# Residue replacements in a nanobody designed against a FeoA family protein

The target was a FeoA family protein from Eggerthellaceae.

Target sequence: MKLSDARTGSAHTITACHASGPARARLDSLGLVVGERVDVLSSSWAGLILEIKGSRLALCKAVADTMEVSA

Starting nanobody, numbered sequentially along its chain: QVQLVESGGGSVQAGGSLRLSCAASGNTGRIVQLGWFRQAPGKEREGVAALDVDFDASYYADSVKGRFTVSLDNAKNTVYLQMNSLKPEDTALYYCAALVEIRSPGHRGPRFDYYWGQGTQVTVSA

All structures and binding outcomes were computed, not measured, and should be read as predictions.

## Trial 1: R108->K

Replacing binder R108 in CDR3 with lysine left predicted binding about the same. The arginine had only grazed target G54, and the lysine made no lasting contact, suggesting that neither side chain contributed much. Elsewhere, binder R30 came near the similarly charged target R26. The starting design was retained.

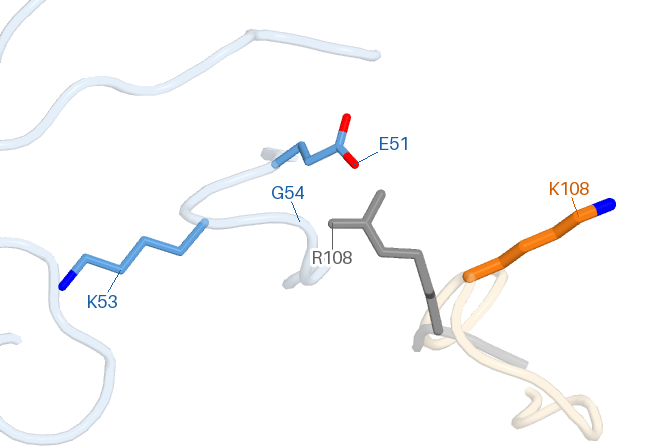
R108->K near target E51, K53 and G54, with the old side chain in gray, the new one in orange and target residues in blue. Each close-up shows one of several predicted models, with close polar atoms joined by dashes; the text counts only contacts that most of the models share.

## Trial 2: F55->S

With F55->S in CDR2, predicted binding was much weaker, and the replacement was dropped. The phenyl ring had rested against target A23, R26, L27, L59 and V63, a largely hydrophobic patch. The variant could not be placed reliably, but a small polar serine probably could not cover that surface.

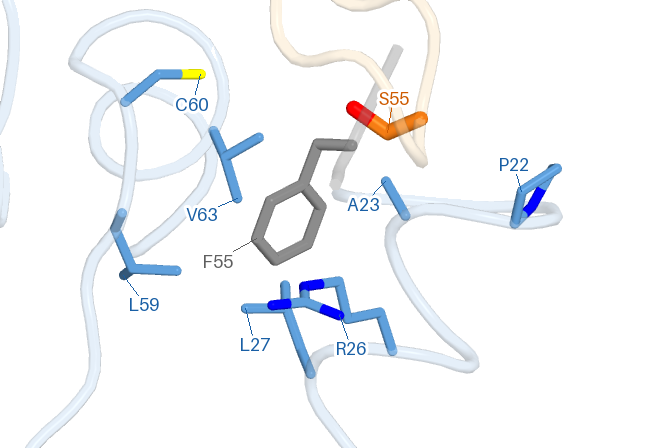
F55->S with target A23, R26, L27, L59 and V63.

## Trial 3: Y59->E and F112->L

The combination of Y59->E in CDR2 and F112->L in CDR3 was predicted to bind worse and was not kept. Binder Y59 had lain against target W45 and K61, and binder F112 against target I49, R56, L57 and A58. The new binding geometry was uncertain, and the loss of either aromatic ring could have been responsible.

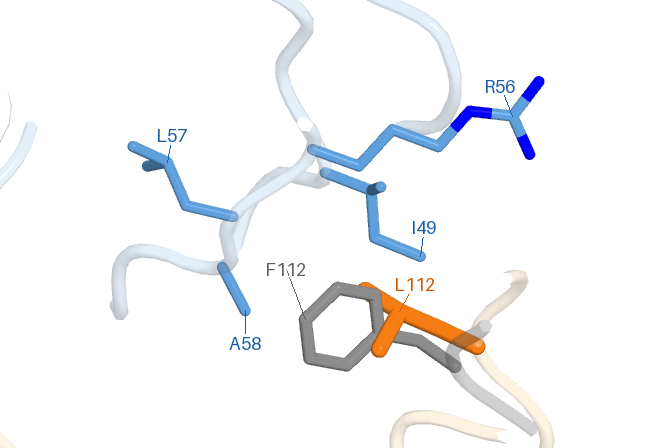
F112->L with target I49, R56, L57 and A58.

## Trial 4: R108->P

The predicted effect of R108->P was neutral, so the starting design remained the best design so far. A marginal contact with target G54 gave way to an equally faint one with target S55, and binder R30 again approached target R26. Position 108 apparently did not need a positive charge.

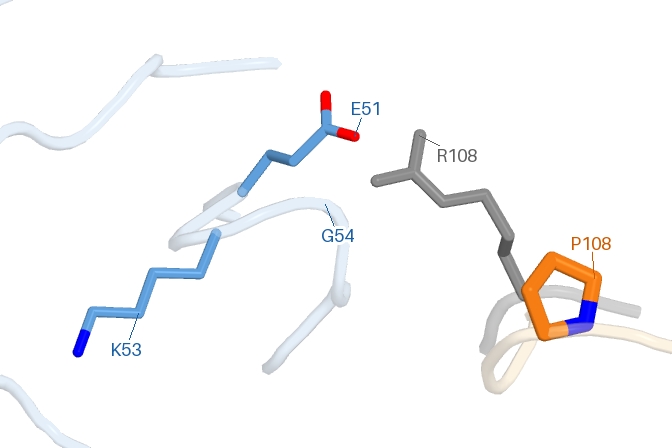
R108->P beside target E51, K53 and G54.

## Trial 5: F55->L

F55->L came out behind in the prediction and was discarded. No dependable complex was obtained. The penalty was smaller than with serine, suggesting that leucine preserved some hydrophobic character but could not match the ring's reach across target A23, L27, L59 and V63.

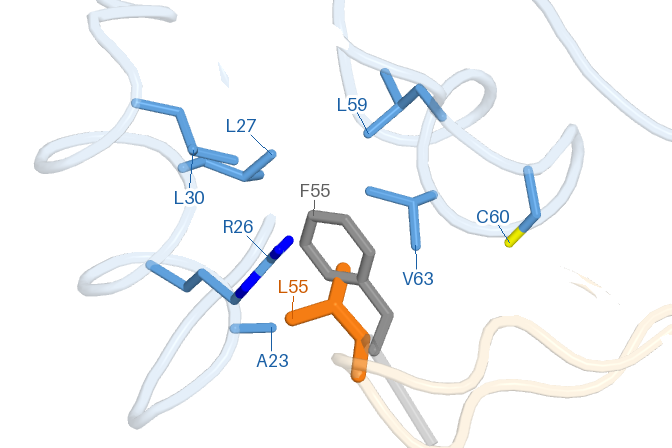
F55->L among target A23, R26, L27, L30, L59 and V63.

## Trial 6: D52->L

D52->L in CDR2 was expected to reduce affinity and was not adopted. The aspartate had sat against target C60, whereas the leucine's contacts could not be established. This site may have needed a compact or polar side chain.

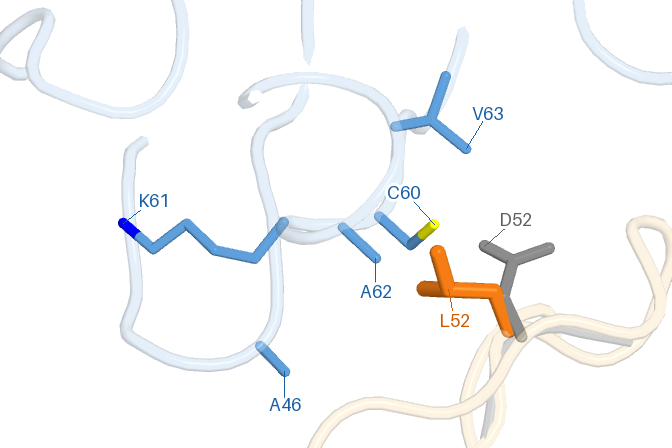
D52->L, overlaid on the earlier design's pose, near target A46, C60, K61 and V63.

## Trial 7: A50->G and F112->V

Together, A50->G in CDR2 and F112->V had a strongly negative predicted effect, and neither was kept. Binder A50 had lightly contacted target W45 and A46, while binder F112 had covered the target strands around I49 and L57. The variant's placement was unresolved. Both replacements removed nonpolar bulk, a plausible cause, but their effects could not be separated.

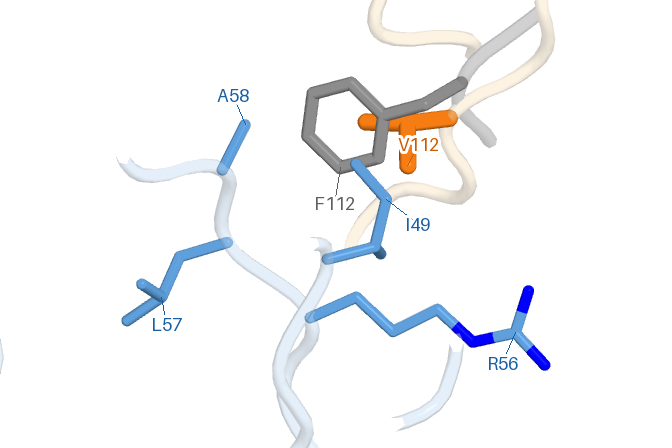
F112->V with target I49, R56, L57 and A58.

## Trial 8: A57->N and R108->L

The variant carrying A57->N in CDR2 and R108->L was predicted to bind far worse and was set aside. The original residues had only brushed target C60 and G54, respectively, and no reliable new pose emerged, so contacts did not explain the loss. Earlier tolerance at position 108 cast suspicion on A57->N, although it was not tested alone.

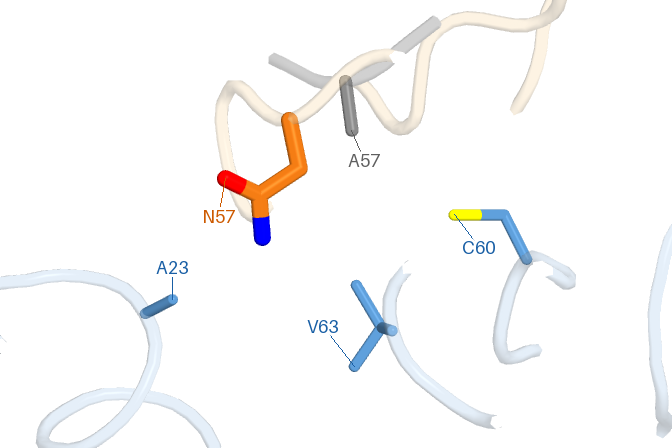
A57->N near target A23, C60 and V63.

## Trial 9: F55->D

F55->D was expected to reduce affinity sharply and was rejected. The variant had no well-defined position on the target. Aspartate presumably lost the ring's packing around target L27, L59 and V63, and its charge would have been costly to bury there, even with target R26 nearby.

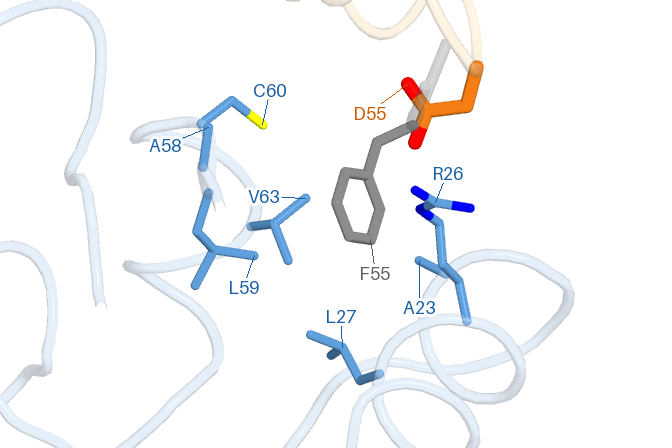
F55->D, overlaid on the earlier design's pose, with target A23, R26, L27, L59 and V63.

## Trial 10: G109->L

Predicted binding was stronger with G109->L in CDR3, and this variant became the best design so far. Glycine had made no persistent contact, whereas leucine packed against target S55 and R56, probably extending the buried surface along that strand. Binder D52 also gained a hydrogen bond to the backbone of target C60, and binder F55 reached target L30.

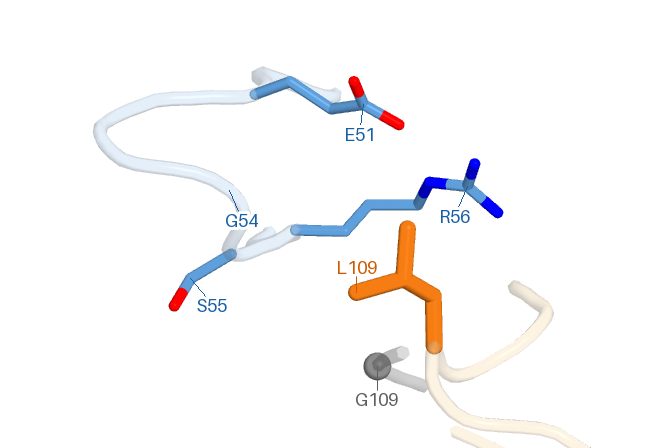
G109->L beside target E51, G54, S55 and R56.

## Trial 11: Y114->F

Made on the L109 design, Y114->F in CDR3 had a negative predicted effect and was dropped. The tyrosine had formed a hydrogen bond with target S44. Phenylalanine lacked the hydroxyl and found no stable contact in exchange, which likely accounted for the loss.

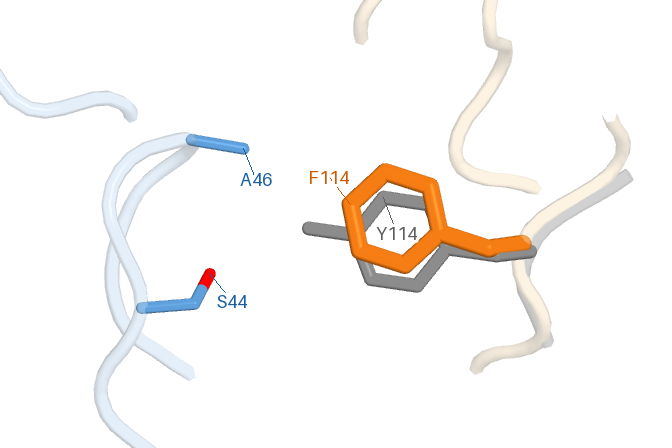
Y114->F near target S44 and A46.

## Trial 12: Q33->I

Q33->I in CDR1 was expected to enhance affinity and joined L109 in the best design so far. Glutamine had packed against target C60, and isoleucine kept that contact while adding target A46. A branched hydrocarbon probably suited these small, nonpolar neighbours better than an amide did.

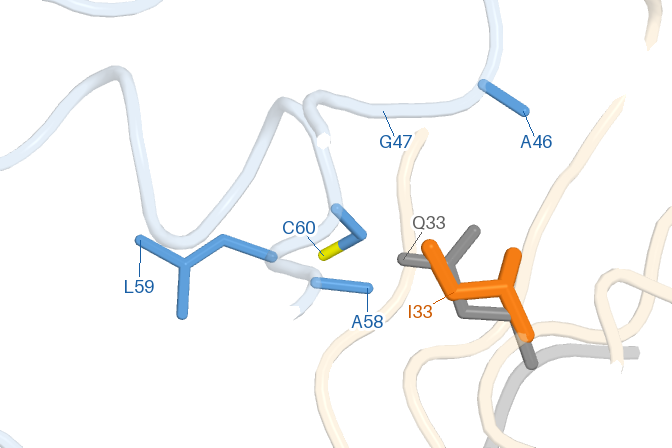
Q33->I with target A46, G47, A58 and C60.

## Trial 13: L99->R

L99->R in CDR3 weakened predicted binding, so leucine stayed. The leucine had made glancing contacts with target I49 and A58, while arginine packed more fully against I49. The contacts alone did not explain the outcome, but placing a charge beside a hydrophobic residue may have outweighed the added packing.

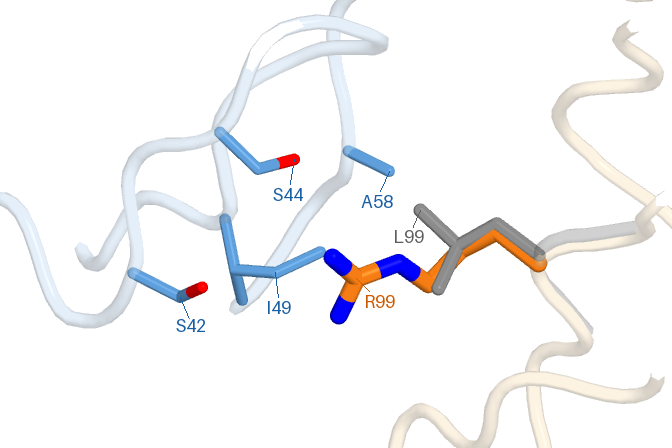
L99->R near target S42, S44, I49 and A58.

## Trial 14: L109->S

The L109->S variant was predicted to bind worse and was not kept. Leucine's packing against target S55 and R56 dwindled to light contacts with G54, S55 and R56. Hydrogen bonds were also lost between binder R108 and the backbone of target G54, and between the backbone of binder P110 and target R56. Leucine thus appeared to help seat the surrounding loop.

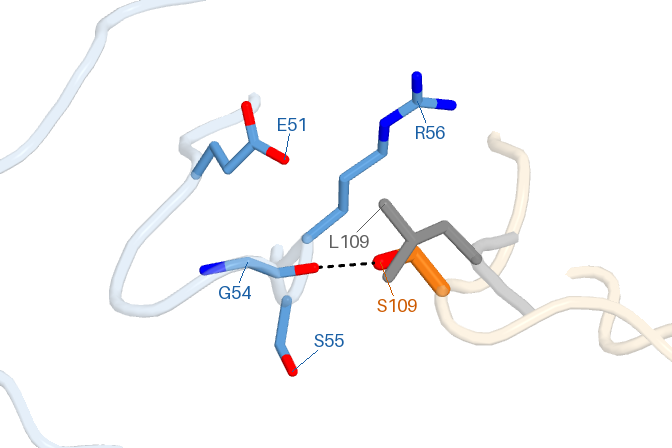
L109->S beside target E51, G54, S55 and R56.

## Trial 15: L109->Y and F112->L

Pairing L109->Y with F112->L put the variant far behind in the prediction, and both were discarded. Tyrosine gave up the packing against target S55 and R56 and merely skimmed G54, while binder L112 no longer reached target A58. The hydrogen bonds of binder R108 and P110 disappeared, as did the packing of P110 against target R56. CDR3 seemed to have loosened, though this trial could not apportion the cause.

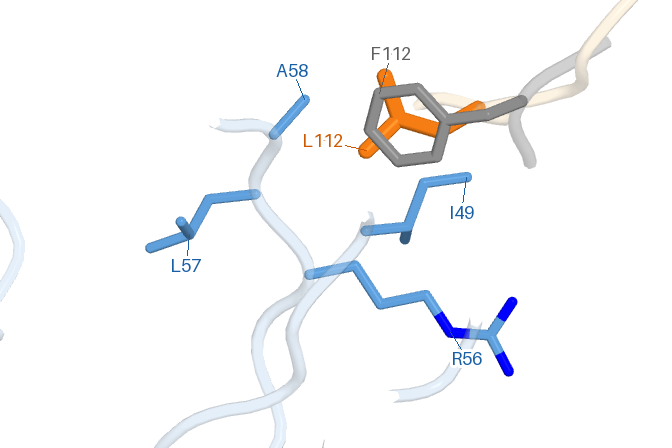
F112->L with target I49, R56, L57 and A58.

## Trial 16: S58->Q and Y114->W

S58->Q in CDR2 together with Y114->W came out ahead in the prediction, and both entered the best design so far. Binder position 58 had only a faint contact with target A62, before and after. At position 114, the hydrogen bond to target S44 was exchanged for packing against target A46. The broader indole ring offered a plausible explanation, but neither replacement was tested alone.

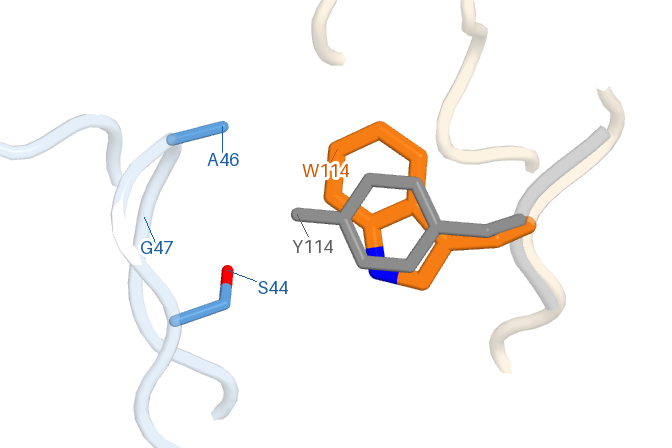
Y114->W near target S44, A46 and G47.

## Trial 17: F112->L

On its own, F112->L made predicted binding much weaker, and phenylalanine was retained. Leucine still contacted target I49, R56 and L57 but lost A58. New packing of binder I33 against target L59 and binder F37 against target A46 did not compensate. The size of the penalty suggested that a flat ring fitted this strand surface much better than a smaller, branched side chain.

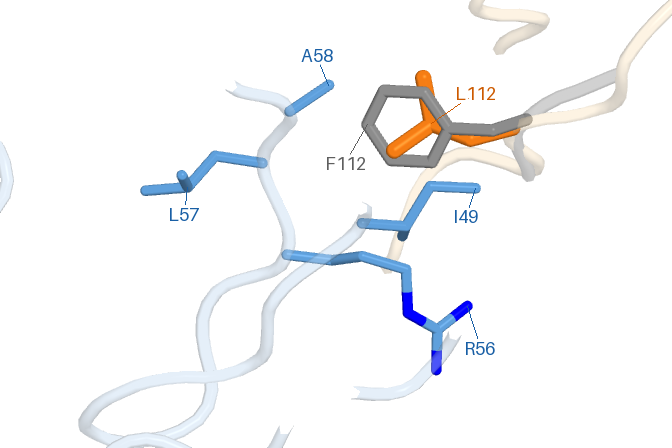
F112->L among target I49, R56, L57 and A58.

## The final design

The best design overall came from trial 16 and carried Q33->I, S58->Q, G109->L and Y114->W. It was predicted to bind far better than the starting nanobody, and its interface was modelled with confidence.

Final sequence: QVQLVESGGGSVQAGGSLRLSCAASGNTGRIVILGWFRQAPGKEREGVAALDVDFDAQYYADSVKGRFTVSLDNAKNTVYLQMNSLKPEDTALYYCAALVEIRSPGHRLPRFDWYWGQGTQVTVSA

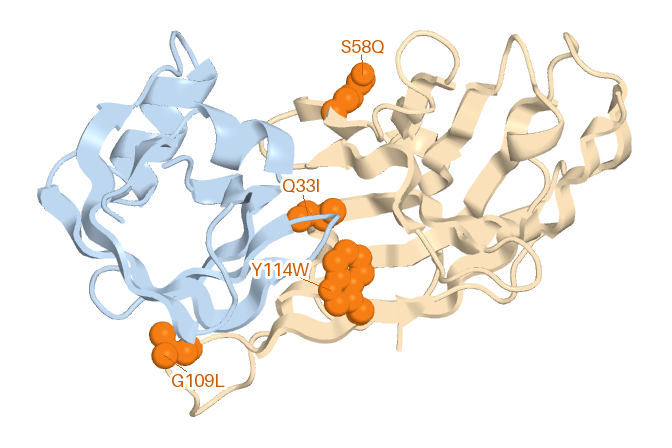
The final complex, with the target in pale blue, the binder in pale orange and side chains that differ from the start as orange spheres.

## What the predictions favored

The predictions favored two aromatic anchors on the binder: F55 on the patch formed by target A23, R26, L27, L30, L59 and V63, and F112 across target I49, R56, L57 and A58. Around them, they preferred leucine at binder 109 against target S55 and R56, and isoleucine at 33 beside target C60. Position 114 fared better with a side chain that reached the target, either tyrosine bonding to S44 or, alongside binder Q58, tryptophan packing against A46.

Binder F37 and Y59 covered target W45 in the final model. Polar contacts came from binder D52 and R108, which bonded to the target backbone at C60 and G54, and from binder D54, whose salt bridge with target R26 was not probed.

The predictions argued against shrinking either anchor, even to leucine, and especially against a small polar or acidic residue at 55. They also disfavored leucine at 52, arginine at 99, serine at 109 and phenylalanine at 114. Added hydrophobicity appeared to help where it brought new packing, but not where it simply removed a polar group from the interface.